Researcher: The target is the bacterial UPF0102 protein GWO87_00790. Structures and outcomes alike are computed here, not measured: each design is judged from a predicted complex and how convincing its interface looks.

Target sequence: MLNKNQRFGNWGERIVRKYLVRNGYKILETNYKNYFGEIDIIAKLKSKIIFIEVKTRSNRRFGLPEESVNFIKQKKLIKASEKYILVNRLNNEYQIDVITVEKEEGADSAKLKHFKNAVKYF

Starting binder sequence: EEEGLSDEEKEARAREFAEKILSDPELMKKFNPSAEDFDDEEGGGLPLGSYEDEDGNPVVILKIFKSKEAAKEFLKKYLERKAQ

Backbone model:
Amino acid sequence: MLNKNQRFGNWGERIVRKYLVRNGYKILETNYKNYFGEIDIIAKLKSKIIFIEVKTRSNRRFGLPEESVNFIKQKKLIKASEKYILVNRLNNEYQIDVITVEKEEGADSAKLKHFKNAVKYF
Amino acid sequence: EEEGLSDEEKEARAREFAEKILSDPELMKKFNPSAEDFDDEEGGGLPLGSYEDEDGNPVVILKIFKSKEAAKEFLKKYLERKAQ
Repeated sequence: MLNKNQRFGNWGERIVRKYLVRNGYKILETNYKNYFGEIDIIAKLKSKIIFIEVKTRSNRRFGLPEESVNFIKQKKLIKASEKYILVNRLNNEYQIDVITVEKEEGADSAKLKHFKNAVKYF
Repeated sequence: EEEGLSDEEKEARAREFAEKILSDPELMKKFNPSAEDFDDEEGGGLPLGSYEDEDGNPVVILKIFKSKEAAKEFLKKYLERKAQ
């Protein structure tokens, strides 16, 4: 049985997946892991591969929303995405996006924000 | 037009539009929501409003339901109210 934080995170990822499909993305992988790290969603839009970090947040005081991914996590995402491209022998253009889903506990609305190309490769 | 509007003003307009959709069965029918929009056992989100923030990032306002059954019941009642 999943705990409350796992259910909230899973809910956020499902919201993001539906958003992606509605906007013409094809989902290739979810919760992909390799030696360098974990990628929440790998999707494709036309010929471009999109690596997606999902952030699900409450609008509580302590949990103020932040669009950025910390530097250590960014390095892990970059390395993990490059490994995915290499292992699958892909020549596609690719980028890393961040998508946030914010919902206060008990609220009847949520806000999704899509930061395209939010993590730049070195 | 949204030119010159702050992010707060854009959000308020998107939420107002979402409220109009929720209150008008004919507008809701144009969005053509289905059970698959709510196929999440913990509920889903109906995308009713959207805008781009000051940096051009897409933002979507979603109506949230407690369960798939609650979402289906909402749509059913909404369509029945229109038929009245």

The starting design is the current lead. The first design combines three edits on the binder: arginine 15 to phenylalanine in helix 1, glutamate 42 to arginine in a loop, and isoleucine 64 to asparagine just after strand 2. What happens?

Modeller: Predicted binding is strongly diminished, and the starting design remains the current lead. Before the edits, binder Arg15 hydrogen-bonds to target Ser109, Glu42 sits loosely near target Arg7 and Trp11, and Ile64 packs against target Trp11, Lys103, Asp108, Ser109 and Ala110. Afterwards the binder has no reliable placement, so no new contacts can be read. Polar Asn64 probably suits that partly greasy pocket less well than isoleucine, but the three edits can't be separated.

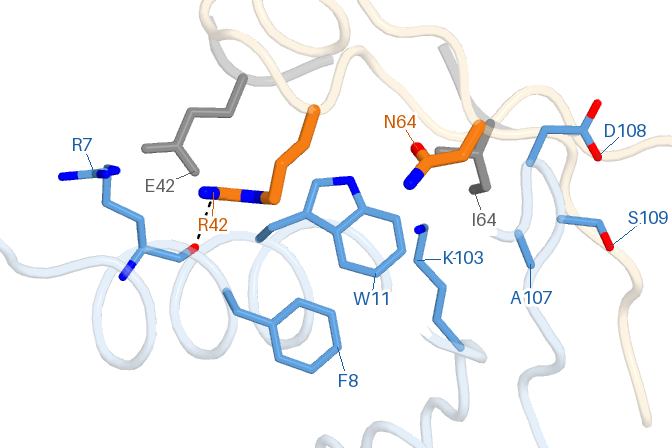
Close-up of isoleucine 64 to asparagine and glutamate 42 to arginine, with the old side chains gray, the new ones orange and target residues, including Trp11, Lys103 and Asp108, blue. Here and below, any dashes link polar atoms that lie close in one sampled model; only those that persist from model to model count as bonds in the text.

Researcher: Next, on the same lead: glutamate 11 to aspartate and arginine 15 to asparagine, both in helix 1, with aspartate 37 to asparagine in a loop.

Modeller: This is a poorer predicted binder, so the lead stays. Glu11 had a salt bridge with target Lys111; the shorter Asp11 loses it and lies near target Asp108, where like charges probably repel. Asn15 holds no steady contact in place of the bond to Ser109. Asn37 still packs on target Arg22, but without the salt bridge Asp37 made. Binder Leu62 gains packing on target Ile15, which evidently doesn't compensate.

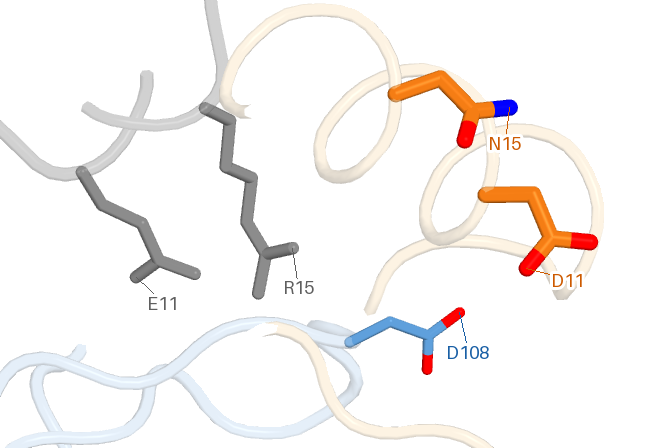
Close-up of glutamate 11 to aspartate and arginine 15 to asparagine, with target Asp108 drawn.

Researcher: Now aspartate 40 to asparagine and glycine 44 to isoleucine, both in the loop region, plus valine 60 to leucine in the middle of strand 2.

Modeller: The calculation disfavors it, and the lead is unchanged. Asp40 packed on target Arg14 and paired with its charge; neutral Asn40 packs on target Trp11 instead. Leu60 keeps its backbone bond to target Leu112 and its packing there, but loses target Tyr19. Ile44 adds almost nothing. Binder Asp37 picks up salt bridges with target Arg14 and Lys18, and Glu42 reaches target Phe8, yet the balance is negative. The larger leucine may fit less neatly beside Tyr19.

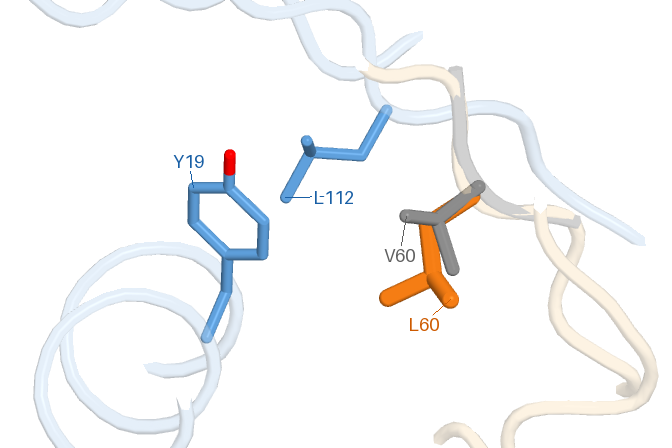
Close-up of valine 60 to leucine, with target Tyr19 and Leu112 drawn.

Researcher: What about glutamate 36 to tyrosine in the loop, tyrosine 51 to leucine in strand 1, and proline 58 to glutamate in strand 2?

Modeller: Predicted affinity decreases sharply; the starting design still leads. Pro58 packed on target His114 and Lys116. Glu58 turns to target Tyr19, packing and hydrogen-bonding there, while the backbone bond to His114 survives. Positions 36 and 51 had only marginal contacts, and gain none of note. Elsewhere the binder loses Glu11's salt bridge with Lys111, Arg15's bond to Ser109 and Asp53's packing on target Lys113. Small gains by Asp37, Glu42 and Gly43 don't offset this. The contacts don't show which edit sets off the wider losses.

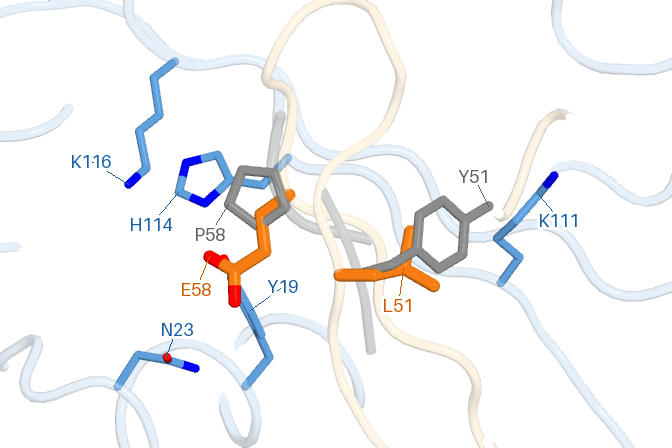
Close-up of proline 58 to glutamate and tyrosine 51 to leucine, with target residues including Tyr19, His114 and Lys116 drawn.

Researcher: And glutamate 11 to glycine in helix 1, with glutamate 36 to glutamine and phenylalanine 38 to leucine in the loop?

Modeller: It is predicted to be harmful, so the lead holds. Gly11 has no side chain to pair with target Lys111, and that lost charge pair is a likely contributor. Gln36 gains a hydrogen bond from its backbone to target Lys18, whereas Leu38 gives up the slight contact Phe38 had with the same lysine. Arg15's bond to Ser109 and Asp53's packing on Lys113 also disappear.

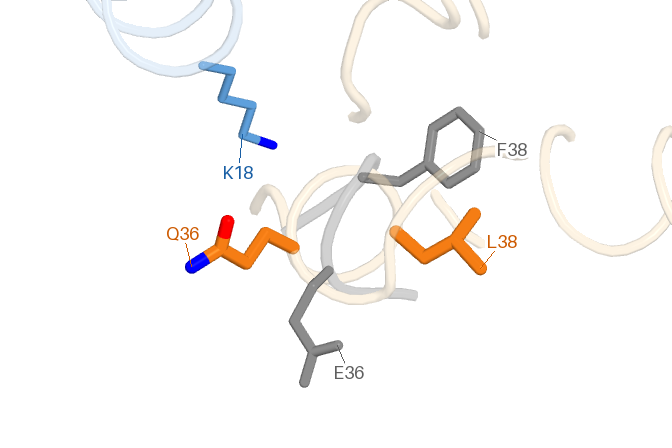
Close-up of glutamate 36 to glutamine and phenylalanine 38 to leucine, with target Lys18 drawn.

Researcher: Consider aspartate 40 to glutamate in the loop, aspartate 53 to leucine in strand 1, and leucine 62 to alanine in strand 2.

Modeller: A poorer predicted binder again, and no change of lead. Glu40 keeps both the packing and the salt bridge with target Arg14. Leu53, however, has no steady contact where Asp53 paired with target Lys113, and Ala62 keeps only its backbone bond to target Ala110, losing the side-chain packing. Asp37 and Pro47 pick up contacts with target Lys18. The missing charge at 53 and the smaller side chain at 62 are both plausible causes.

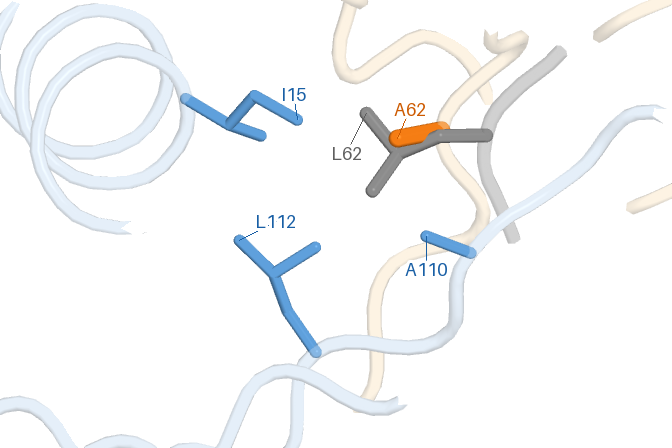
Close-up of leucine 62 to alanine, with target Ile15, Ala110 and Leu112 drawn.

Researcher: Then alanine 12 to lysine in helix 1, valine 60 to isoleucine and lysine 63 to leucine, the latter two in strand 2.

Modeller: Predicted binding drops heavily, and the lead stays put. Ile60 reproduces every contact of Val60 with target Tyr19 and Leu112, and position 12 touches nothing before or after. The clear loss at an edited site is Lys63's salt bridge with target Asp108, which uncharged Leu63 can't make. Pro58 also lets go of target Lys116, while Asp39 and Asn57 gain contacts with Arg14 and Lys113. These changes hardly account for so large a fall.

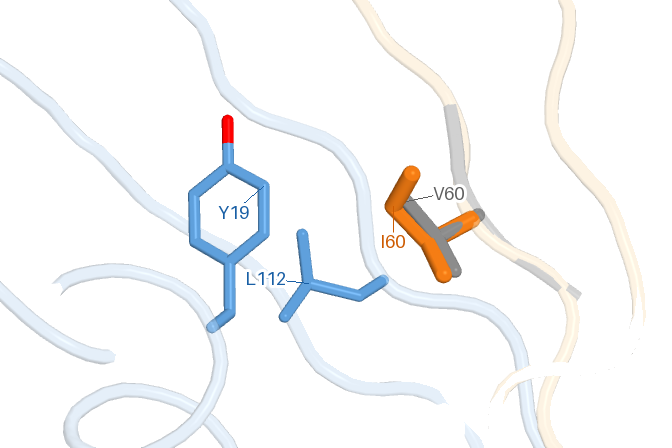
Close-up of valine 60 to isoleucine, with target Tyr19 and Leu112 drawn.

Researcher: Next come glutamate 42 to aspartate and glycine 45 to histidine in the loop, and isoleucine 64 to valine after strand 2.

Modeller: The calculation favors this one, and it becomes the current lead. Asp42 packs on target Trp11 and forms a salt bridge with target Arg14, where Glu42 made little contact. His45 packs on target Ile15, Lys18 and Arg22 and hydrogen-bonds to Arg22; Gly45 had barely reached them. Val64 keeps most of isoleucine's contacts, giving up only Ala110. Asp40 also pairs with Lys18, and Leu62 packs on Ile15. The added charge pairing and packing probably help, though the share of each edit is unknown.

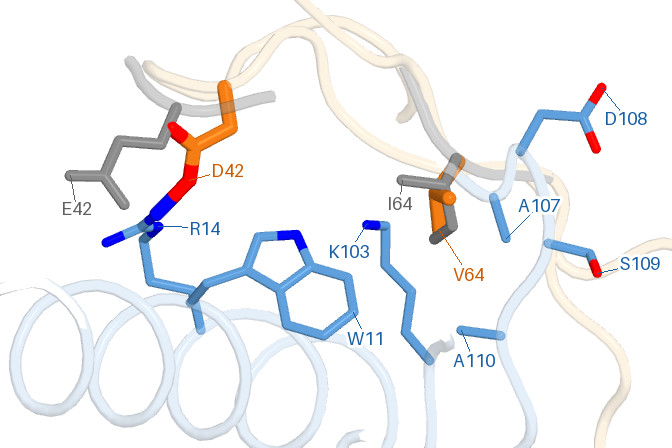
Close-up of isoleucine 64 to valine and glutamate 42 to aspartate, with target residues including Trp11, Arg14 and Asp108 drawn.

Researcher: On that new lead, take phenylalanine 31 to leucine in helix 2, glutamate 41 to proline in the loop, and leucine 79 to glutamate in helix 3.

Modeller: Predicted to be helpful, so all three edits carry forward in a new current lead. The contacts don't explain why. Glu41 packed on target Arg14 and paired with it; Pro41 keeps only the packing. Positions 31 and 79 touch no target residue in either version. Nearby, Asp40 gains packing on Arg14 but loses its salt bridge with Lys18.

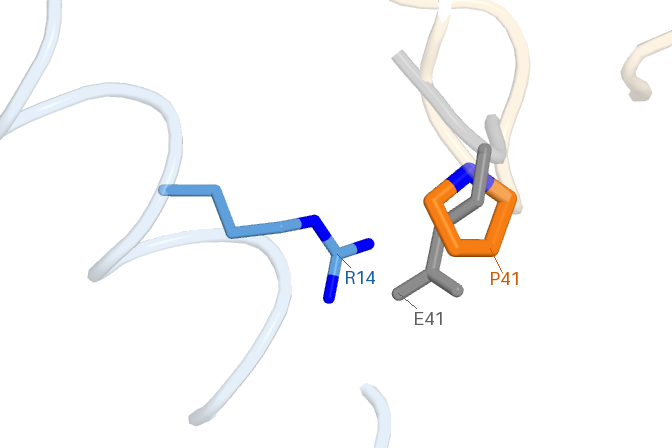
Close-up of glutamate 41 to proline, with target Arg14 drawn.

Researcher: From here, histidine 45 to leucine in the loop, proline 47 to glutamate at the start of strand 1, and proline 58 to tyrosine in strand 2?

Modeller: Much poorer as a predicted binder; the lead is kept. Leu45 still packs on target Ile15, Lys18 and Arg22, but being nonpolar it can't replace histidine's hydrogen bond to Arg22. Glu47 swaps packing on Arg22 for a hydrogen bond to target Asn23. Tyr58 moves onto target Tyr19, leaving His114 and Lys116 without side-chain packing. Asp40 also abandons Arg14 for Lys18, and Glu36 loses its backbone bond to Lys18. New contacts from Glu11 and Asp37 don't rescue it.

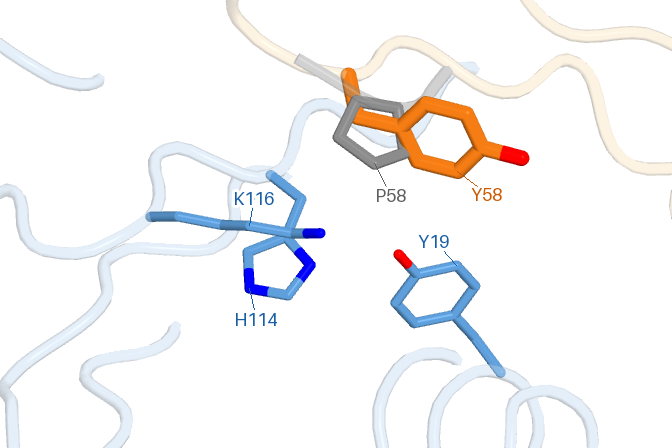
Close-up of proline 58 to tyrosine, with target Tyr19, His114 and Lys116 drawn.

Researcher: How about proline 58 to histidine and valine 59 to tyrosine in strand 2, with valine 64 to histidine just beyond it?

Modeller: It is strongly disfavored, leaving the lead in place. The whole binder shifts on the target. His58 packs on Tyr19 rather than His114 and Lys116; Tyr59 keeps target Lys113 but drops Lys111; His64 loses its packing on Trp11 and Asp108. The backbone bonds at 58 and 64 remain. Away from the edits, His45 loses its bond to Arg22 and Asp53 its contacts with Lys113. Bulkier rings in place of compact side chains may force the shift.

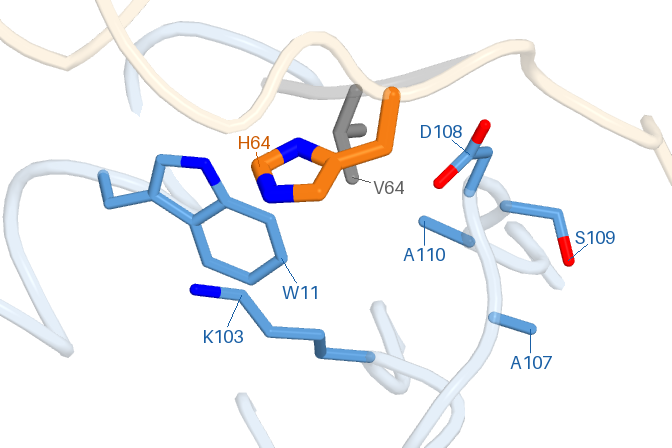
Close-up of valine 64 to histidine, with target residues including Trp11, Lys103 and Asp108 drawn.

Researcher: Now lysine 30 to glutamate in helix 2, alanine 35 to glutamate in the following loop, and glutamate 54 to serine in the turn between the strands.

Modeller: Predicted to be harmless, with essentially no change, so the lead isn't replaced. None of these positions touches the target before or after, which probably explains the indifference.

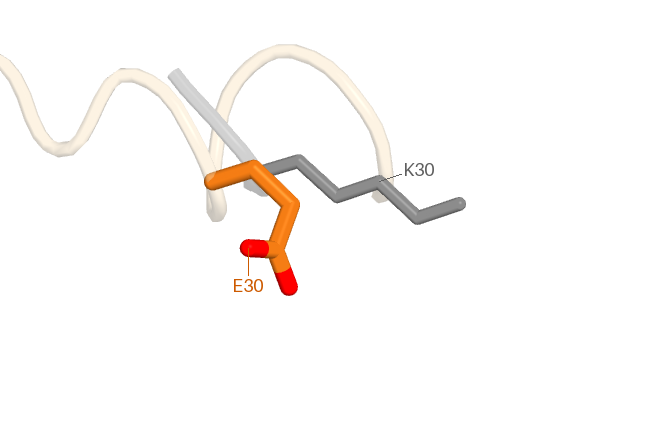
Close-up of lysine 30 to glutamate, where no target residue is close enough to be drawn.

Researcher: Glutamate 11 to isoleucine in helix 1, histidine 45 to aspartate in the loop, valine 60 to arginine in strand 2: what do they do together?

Modeller: They diminish predicted binding severely, and the lead survives. The model no longer places the binder dependably, so only the old contacts are informative: Glu11 with Lys111, His45 with Ile15, Lys18 and Arg22, and Val60 with Tyr19 and Leu112. A large, charged arginine is probably a poor substitute for valine against Tyr19 and Leu112, though the other edits may contribute.

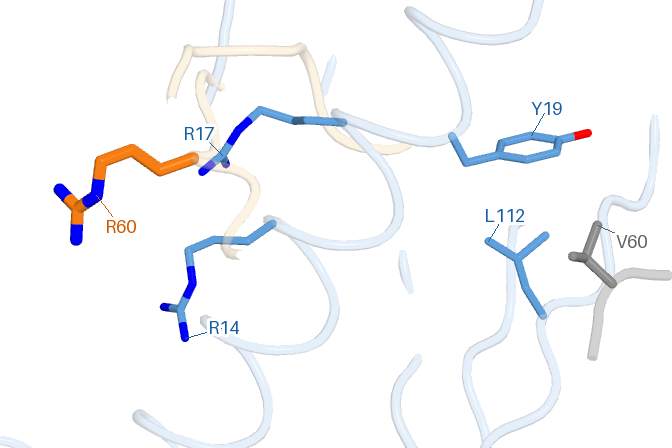
Close-up of valine 60 to arginine, with target Arg14, Arg17, Tyr19 and Leu112 drawn.

Researcher: And glutamate 11 to tyrosine in helix 1, proline 47 to tyrosine in strand 1, and valine 59 to glutamine in strand 2?

Modeller: Predicted affinity falls a long way, so the lead stands. Again the binding position is unreliable. At stake were Glu11's salt bridge with Lys111, Pro47's packing on Arg22, and Val59's packing on Lys111 and Lys113. Tyrosine can't supply the negative charge lost at 11, a likely but unisolated part of the harm.

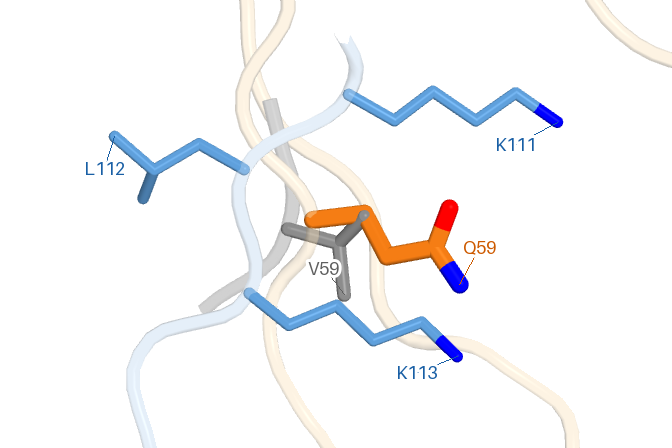
Close-up of valine 59 to glutamine, with target Lys111, Leu112 and Lys113 drawn.

Researcher: What of glutamate 36 to aspartate in the loop, proline 47 to aspartate in strand 1, and asparagine 57 to lysine at the start of strand 2?

Modeller: Strongly harmful by prediction; the lead doesn't move. Asp36 keeps the backbone bond to Lys18, and Asp47 even gains a salt bridge with Arg22, as does Asp37. But Lys57 holds only target Phe115, losing His114, while Pro58 loses its packing on His114 and Lys116 and Asp53 its packing on Lys113. A positive charge at 57 probably sits badly near target Lys113 and Lys116.

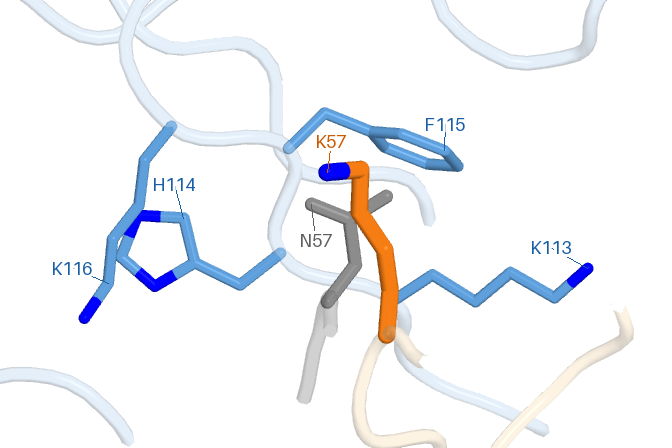
Close-up of asparagine 57 to lysine, with target Lys113, His114, Phe115 and Lys116 drawn.

Researcher: Next, glutamate 11 to threonine in helix 1, tyrosine 51 to phenylalanine in strand 1, and lysine 63 to glutamate in strand 2.

Modeller: The calculation turns heavily against it, and the lead remains. No trustworthy arrangement emerges. Previously Glu11 paired with Lys111 and Lys63 with Asp108, while Tyr51 only brushed Lys111. Glu63 would put a negative charge where lysine met an aspartate, so repulsion is a reasonable suspicion.

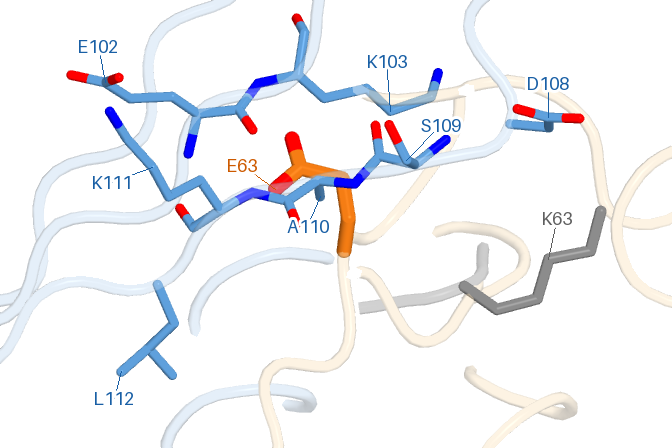
Close-up of lysine 63 to glutamate, with target residues including Lys103, Asp108 and Lys111 drawn.

Researcher: Try aspartate 53 to glutamine in strand 1, asparagine 57 to phenylalanine in strand 2, and valine 64 to lysine beyond it.

Modeller: A far poorer predicted binder, with no dependable pose, so the lead is retained. Asp53 had paired with Lys113, Asn57 had packed on His114 and Phe115, and Val64 had nestled against Trp11, Lys103, Asp108 and Ser109. Gln53 lacks the charge for Lys113, and Lys64 brings a positive charge near Lys103; either could hurt.

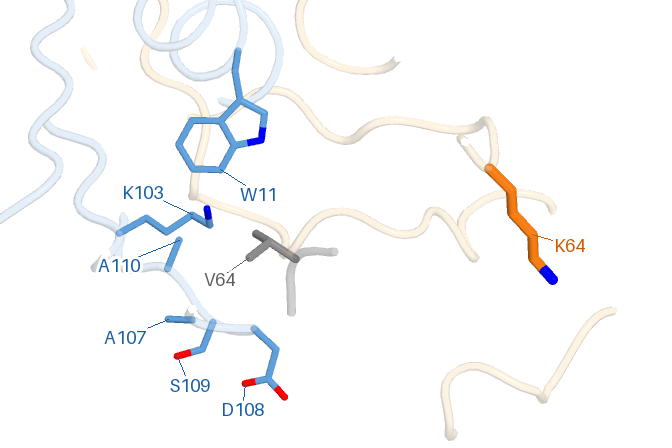
Close-up of valine 64 to lysine, with target residues including Trp11, Lys103 and Asp108 drawn.

Researcher: Then glutamate 11 to arginine and arginine 15 to asparagine in helix 1, with aspartate 40 to glutamate in the loop.

Modeller: Predicted binding is greatly reduced, and the lead is untouched. Arg11 merely grazes target Ala107; its positive charge can't pair with Lys111 and would probably repel it. Position 15 has only slight contact in either form. Glu40 bridges to both Arg14 and Lys18 but no longer packs on Arg14, and Glu36 loses its backbone bond to Lys18.

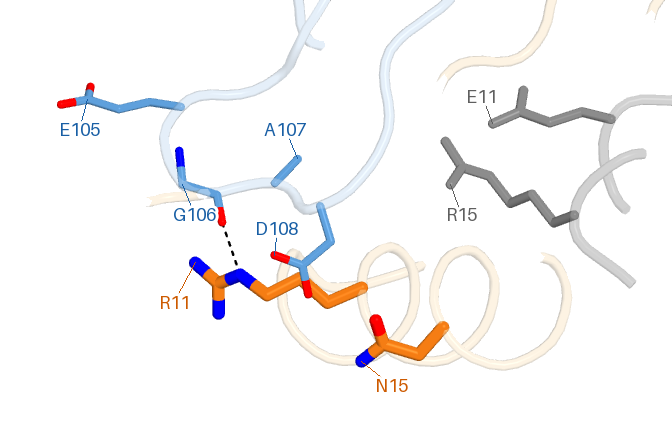
Close-up of glutamate 11 to arginine and arginine 15 to asparagine, with target Glu105, Gly106, Ala107 and Asp108 drawn.

Researcher: And histidine 45 to tryptophan in the loop, proline 58 to valine in strand 2, and valine 64 to phenylalanine after it?

Modeller: This too is predicted to be very harmful, and it isn't carried forward. Trp45 packs on Trp11 and Ile15 but loses Lys18 and the hydrogen bond to Arg22. Val58 keeps its backbone bond to His114 without the packing on His114 and Lys116. Phe64 packs only on Asp108, losing Trp11, Lys103 and Ser109; it is probably too large for valine's place. Asp42 also leaves Trp11.

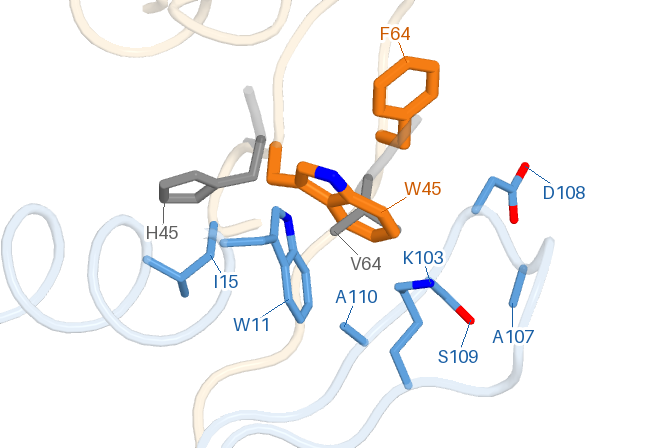
Close-up of valine 64 to phenylalanine and histidine 45 to tryptophan, with target residues including Trp11, Ile15 and Asp108 drawn.

Researcher: Which design is the overall best, and what does this target want from a binder?

Modeller: The best is the lead carrying Leu31, Pro41, Asp42, His45, Val64 and Glu79, predicted to be a far better binder than the start.

Final binder sequence: EEEGLSDEEKEARAREFAEKILSDPELMKKLNPSAEDFDDPDGGHLPLGSYEDEDGNPVVILKVFKSKEAAKEFLKKYEERKAQ

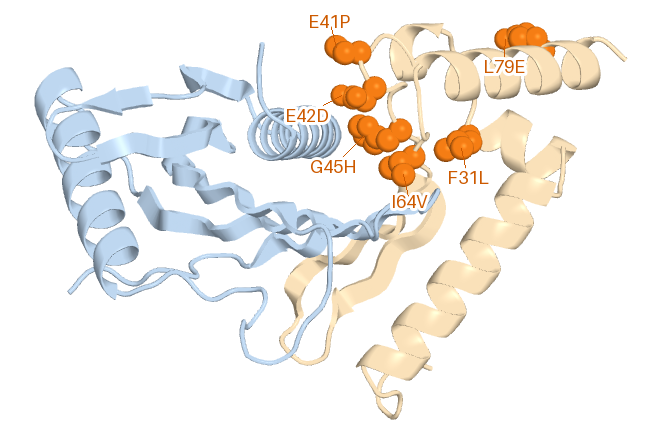
The whole final complex, with the target pale blue, the binder pale orange and the side chains that differ from the start shown as orange spheres.

Modeller: The predictions favor a binder whose charges answer the target's. Glu11 faces Lys111, Asp40 and Asp42 face Arg14, and Asp53 faces Lys113, while Lys63 answers Asp108. Every replacement tried at 11, 53 and 63 falls in a poorer design. At 40, glutamate keeps the Arg14 salt bridge, yet both designs with it do worse, perhaps because of their other edits.

Strand 2 and the residue after it carry the packing. Val60 suits Tyr19 and Leu112, Leu62 suits Ala110 and Ile15, and Val59 lies along Lys111 and Lys113. Position 64 wants a compact, nonpolar side chain: valine arrives in a favored design, while asparagine, histidine, lysine and phenylalanine all appear in much poorer ones. Pro58 is best kept, since all four substitutes lose its packing on Lys116. Asn57 and Pro47 also have no successful replacement. In the loop, His45 offers both packing and a hydrogen bond to Arg22.

What to avoid is positive charge near the target's lysines, negative charge near Asp108, and bulk at 64. Positions 30, 35 and 54 look free to vary. Because edits always come in threes, these remain leanings rather than proven single-residue effects.